User: The target is a DUF2442 domain-containing protein from Eggerthella: MRQELLENCLVVGPKPSEPHVVAVSAEDSRHLLLEYETGERKRFDASPWFKGEFFSRLGDAEYFQRVRVIDGGMAVGWPEGQDIGPEDLYDLGVPVQ

The starting design is a 66-residue minibinder: GYTIKVNTANYTKVDGKRIREIEFIITIDGEKWYVRFRYDAALITEEEFERIVEERREQVIRVLEQ

In silico complex, binder last:
Amino acid sequence: MRQELLENCLVVGPKPSEPHVVAVSAEDSRHLLLEYETGERKRFDASPWFKGEFFSRLGDAEYFQRVRVIDGGMAVGWPEGQDIGPEDLYDLGVPVQ
Amino acid sequence: GYTIKVNTANYTKVDGKRIREIEFIITIDGEKWYVRFRYDAALITEEEFERIVEERREQVIRVLEQ
């Protein structure tokens, strides 16, 4: 058994480190609006992901709009399999009203 | 009593690293508790991940039943 499996962060508690996303939409060609189960709303700049063979597809505004909540609210994703995870969404998202 | 729900995720960090995550959502007396494990996806196969999910479930259950 590979020892690296025991080195992973274990987060335990009644308050999750990142709450679940309950809704997502594209605000423009590179920003997402995220709604969390806590009632928090955040604006997230996704453009740092718009690079490389697979993820550069997100730079197409029509495709970018097809974002959905995935993985039970842990991530957001697009039809071809691009995804962005909970730490980046929550930590880099900017609170909005 | 308690209940346990399992979620898993596979996602890409801004630096390009891929993460596999296991989340257990435990409900005890109407309150939710979260247990999360995160793994470097490059270091595990799908079959290994499936085994890890079951091992972590058993680990969580052992803790809850103490």

Where do they meet?

Model: The binder's strands lie against the target's stretch from N8 to H20, and reach its W49, M74 and the acidic D83, E87 and D88. Every structure and outcome here is computed, with no assay behind it.

User: Each round modifies the incumbent, the best design so far. Are A9R, I25M, V35T and Y39I together a help, a hindrance or neither?

Model: A large predicted hindrance. Binder A9 originally sits against target D71 and M74, and Y39 against target N8, while I25 and V35 only graze the target. The variant has no reliable pose, and blame cannot be divided.

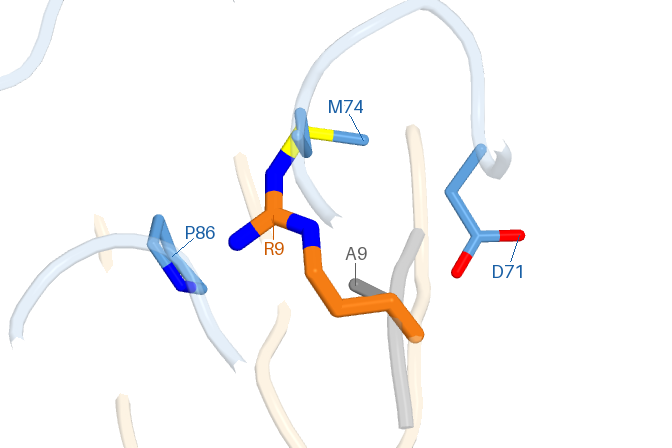
A9R near target D71, M74 and P86, with the old side chain gray, the new one orange and target residues blue. Dashes in these pictures mark polar contacts in a single prediction; a bond that most other predictions lack is treated as absent in the text.

User: Say whether R38K raises predicted binding.

Model: It doesn't; it lowers it sharply. Binder R38 forms salt bridges with target E18 and E87, and with lysine no dependable pose emerges. In this design, arginine's broader charged group may be needed to span them.

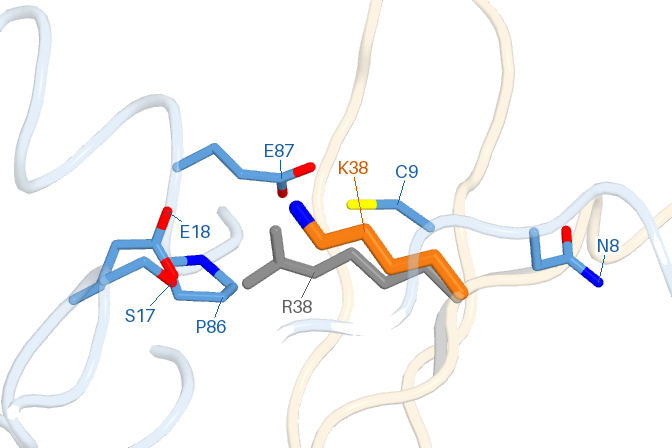
R38K laid onto the earlier pose, near target E18 and E87.

User: True or false: Y39F would favor binding.

Model: False; it is predicted to disfavor binding strongly. Binder Y39 rests on target N8. Removing just its hydroxyl leaves the placement uncertain, which that contact does not explain.

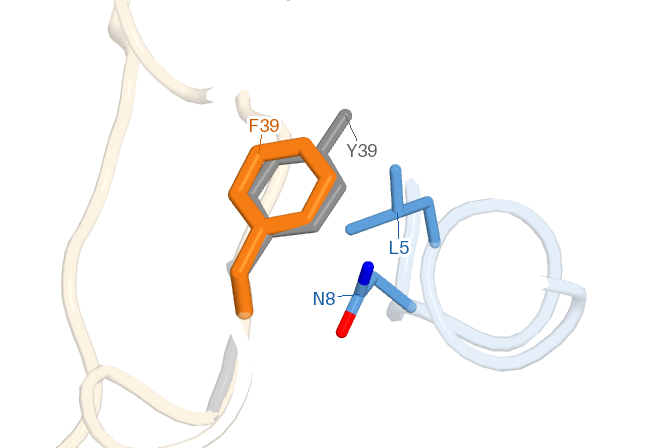
Y39F laid onto the earlier pose, near target L5 and N8.

User: Categorise T12A, K32P, V35L and R36I together.

Model: Affinity-reducing, as modelled. Binder A12 keeps backbone bonds to target W49 and D83 but lacks threonine's side-chain bond to D83. I36 gives up the salt bridge to target E18, and Y11 loses target E87. L35 gains packing on target V11, while P32 stays peripheral. The lost polar contacts plausibly outweigh the gains.

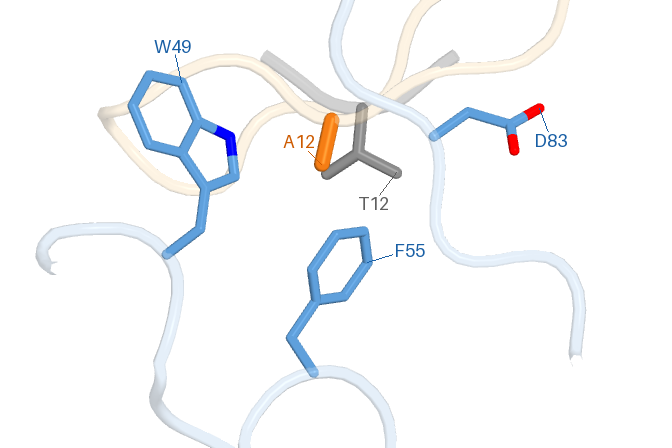
T12A beside target W49, F55 and D83.

User: What is your verdict on R36K?

Model: A large hindrance, by prediction. Binder R36 engages both the carboxylate and the backbone of target E18. Lysine keeps the charge but yields no trustworthy pose, suggesting that arginine's reach and hydrogen-bonding geometry matter.

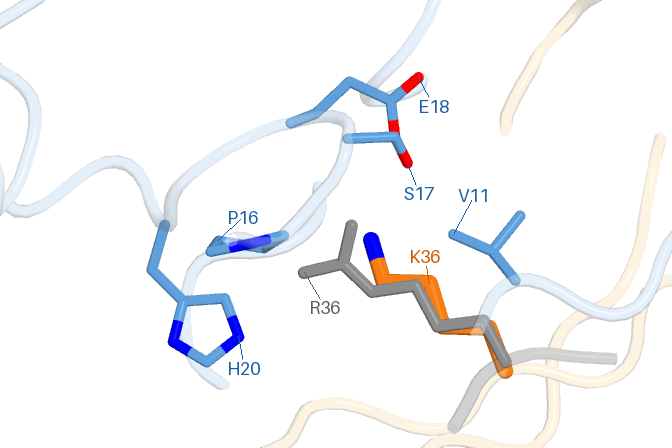
R36K laid onto the earlier pose, near target S17, E18 and H20.

User: Do V6T, V14R, E21M and I44V raise binding?

Model: They do in the prediction, and all are carried forward. Binder R14 keeps valine's packing on target W49 and backbone bond to D88, and now lies against P48. M21 removes a negative charge near target E87 and extends its packing from M74 to P86. Positions 6 and 44 make no lasting contact. Relieved repulsion is a plausible contributor, though no replacement is isolated.

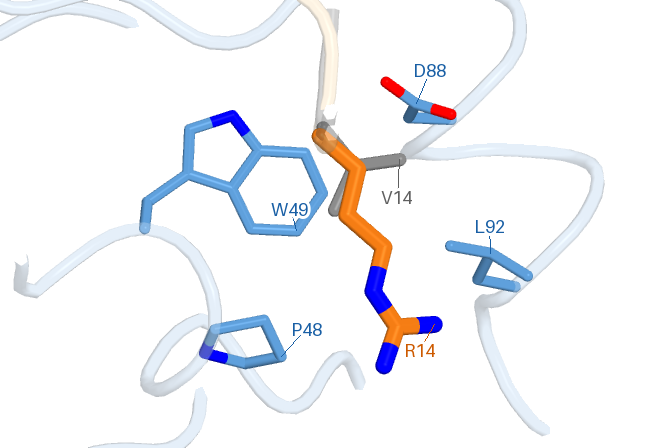
V14R beside target P48, W49 and D88.

User: True or false: A9F, N10S, R18A and R36F would improve on this incumbent.

Model: False; predicted binding falls steeply. Binder A18 loses the salt bridge to target D83, and F36 trades target E18 for packing on P16. F9 and S10 keep their neighbors, but the pose shifts. Removing arginines from an acidic site probably contributes.

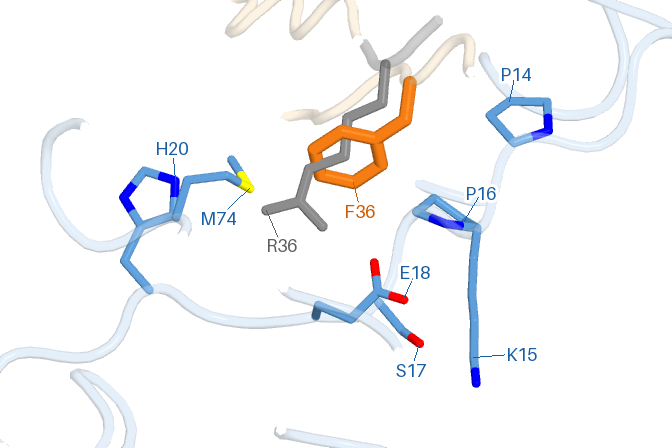
R36F near target P16, S17 and E18.

User: Categorise N10T.

Model: Affinity-neutral in the model, so it is not kept. Either binder residue only brushes target D71 and D83, leaving little to gain or lose.

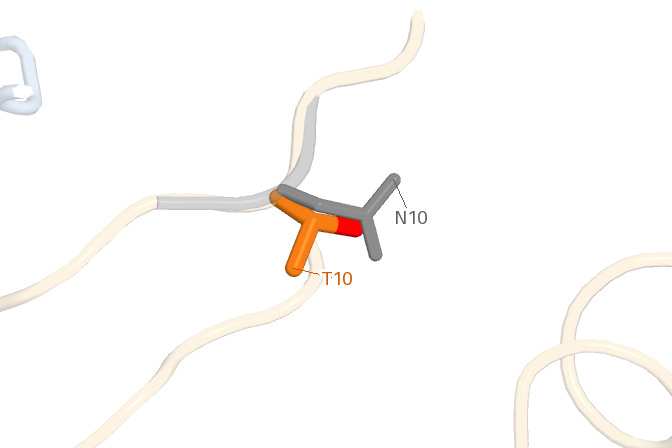
N10T, with no target residue close enough to draw.

User: Do R14K, M21A, W33Y and Q59E help, hinder or neither?

Model: Neither, really, as computed; the incumbent stays. Binder K14 preserves arginine's contacts, and Y33 covers target G13 and P14 as tryptophan does. A21 gives up most of methionine's packing, and E59 loses a faint touch on target L5. Perhaps avoiding an acid at 21 matters more than filling the space.

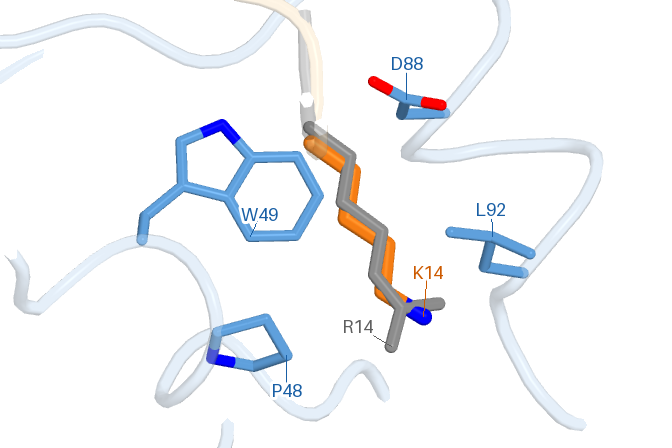
R14K beside target P48, W49 and D88.

User: Say whether A9I, E23W, I25T and W33T raise binding.

Model: They don't; they lower the predicted binding. Binder W23 adds packing on target P86 but loses the hydrogen bond to H20. T33 abandons target G13 and P14, T25 leaves H20, and I9 still meets D71 and M74. The pose moves, possibly from added bulk near target M74 or the missing ring at 33.

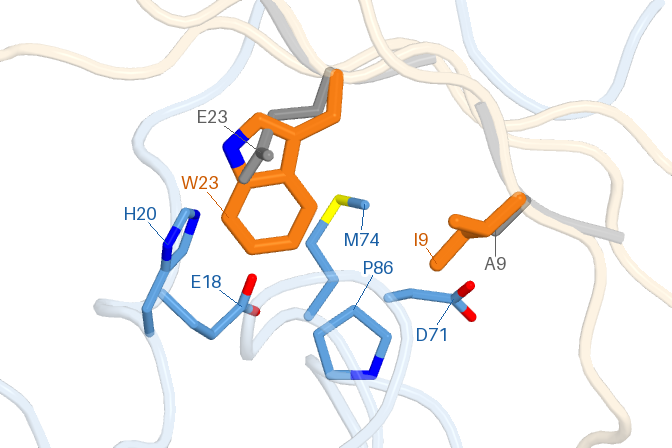
E23W and A9I near target H20, D71, M74 and P86, with the old binder laid onto the new pose.

User: True or false: R14P, I19P, K32P and Q59E would favor binding.

Model: False; the model strongly disfavors them. Binder P14 still meets target P48 and W49, but proline has no amide hydrogen, and the backbone bond to D88 disappears. Y11 also loses its bond to target E87. Positions 19, 32 and 59 have little or no contact, though P19 could distort its strand.

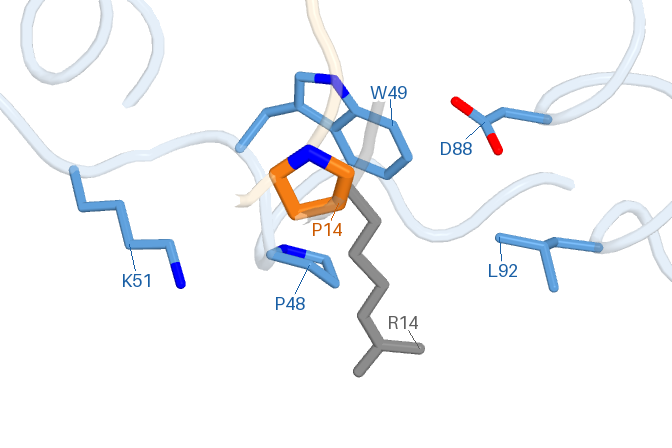
R14P beside target P48, W49 and D88.

User: Categorise Y11K.

Model: Strongly affinity-reducing, by prediction. Binder Y11 lies across target D83, G85, P86 and E87, hydrogen-bonding to E87. Lysine gives no credible pose, so positive charge apparently cannot substitute for the ring and hydroxyl.

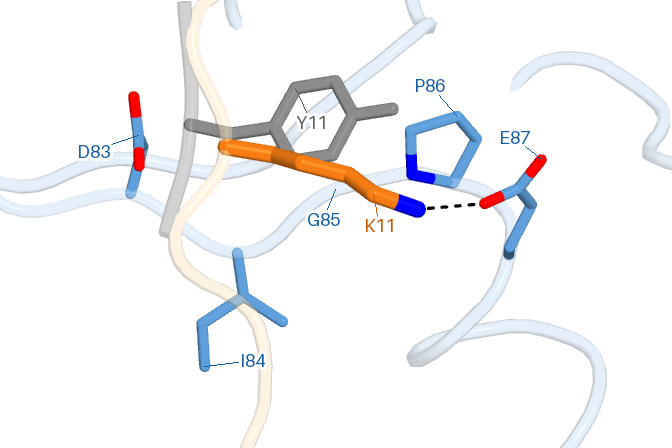
Y11K near target D83, G85, P86 and E87.

User: And your verdict on N7D, M21E, Y34K and R36E?

Model: A major predicted hindrance. Binder E36 faces target E18 with like charge, E21 restores an acid, and D7 retreats from target M74. K34 finds hydrogen bonds to target S17 and E18 but loses tyrosine's packing on P14, P16 and H20. Repulsion and lost packing may both contribute.

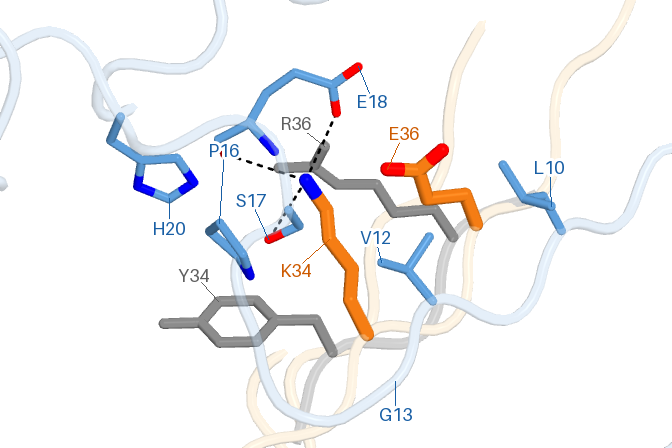
Y34K and R36E near target P16, S17, E18 and H20.

User: Does R38K raise binding in the present incumbent?

Model: It does, as modelled, and it is kept. Binder K38 releases target E18, retains the salt bridge to E87 and lies against L10, while R36 gains a backbone bond to target V11. The opposite result in round 2 points to context: with binder E21 gone, lysine may pair more readily with target E87.

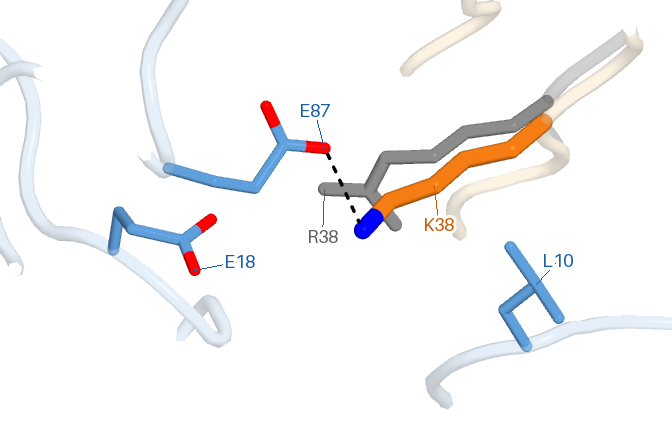
R38K beside target L10, E18 and E87.

User: True or false: I19A would favor binding.

Model: True in the prediction, and it is carried forward. Neither residue makes steady target contact. Binder Y39 gains packing on target N8, while K13 loses salt bridges to E87 and D88. These contacts do not explain the gain.

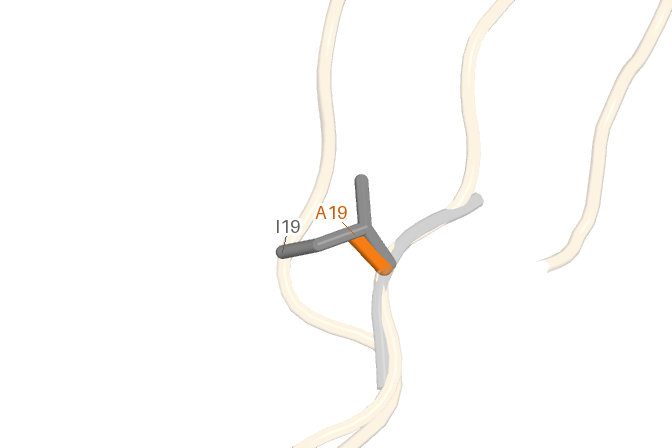
I19A, with no target residue close enough to draw.

User: Categorise N7L, Y11Q, F37L and K38S.

Model: Strongly affinity-reducing in the model. They remove binder Y11's ring from target P86, F37's from target N8 and C9, and K38's charge from target E87; N7 is only marginally engaged. No convincing pose remains, and the losses cannot be separated.

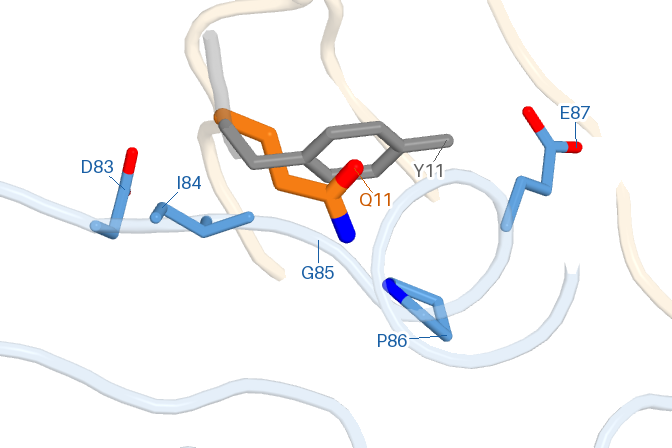
Y11Q near target D83, G85, P86 and E87.

User: Which design comes out best?

Model: The one carrying V6T, V14R, I19A, E21M, R38K and I44V, predicted to bind far better than the start: GYTIKTNTANYTKRDGKRARMIEFIITIDGEKWYVRFKYDAALVTEEEFERIVEERREQVIRVLEQ

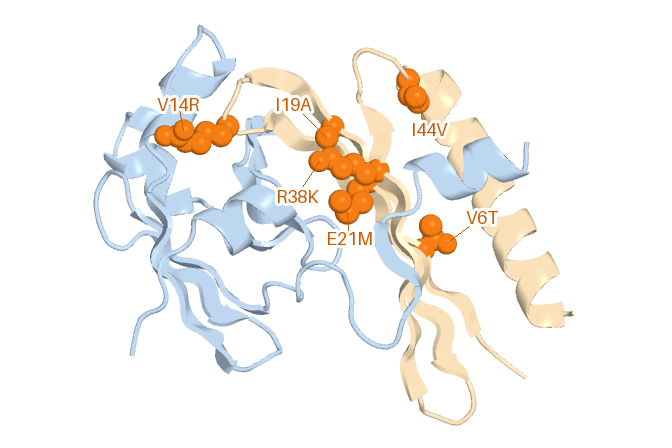
The final complex, with the target pale blue, the binder pale orange and side chains that differ from the start as orange spheres.

User: What does this target want from a binder?

Model: The predictions favor a strand at binder positions 34 to 38 that hydrogen-bonds along the target's backbone between N8 and G13, with basic and aromatic side chains around it. Single replacements support tyrosine at 11 over target P86 and E87, arginine at 36 for target E18, and tyrosine at 39 beside target N8. Position 38 suits a positive charge facing target E87, with the choice of lysine or arginine depending on context.

Combined replacements suggest keeping binder T12 and R18 for target D83, E23 for target H20, and aromatic rings at 33, 34 and 37. Binder position 14 accepts arginine or lysine against target P48 and W49, 21 accepts methionine or alanine, and 19 favors alanine over isoleucine.

The models argue against acids at binder 21 and 36 and, more tentatively, bulk at 9 and prolines at 14 or 19. Even a conservative replacement needs judging in the design that will carry it.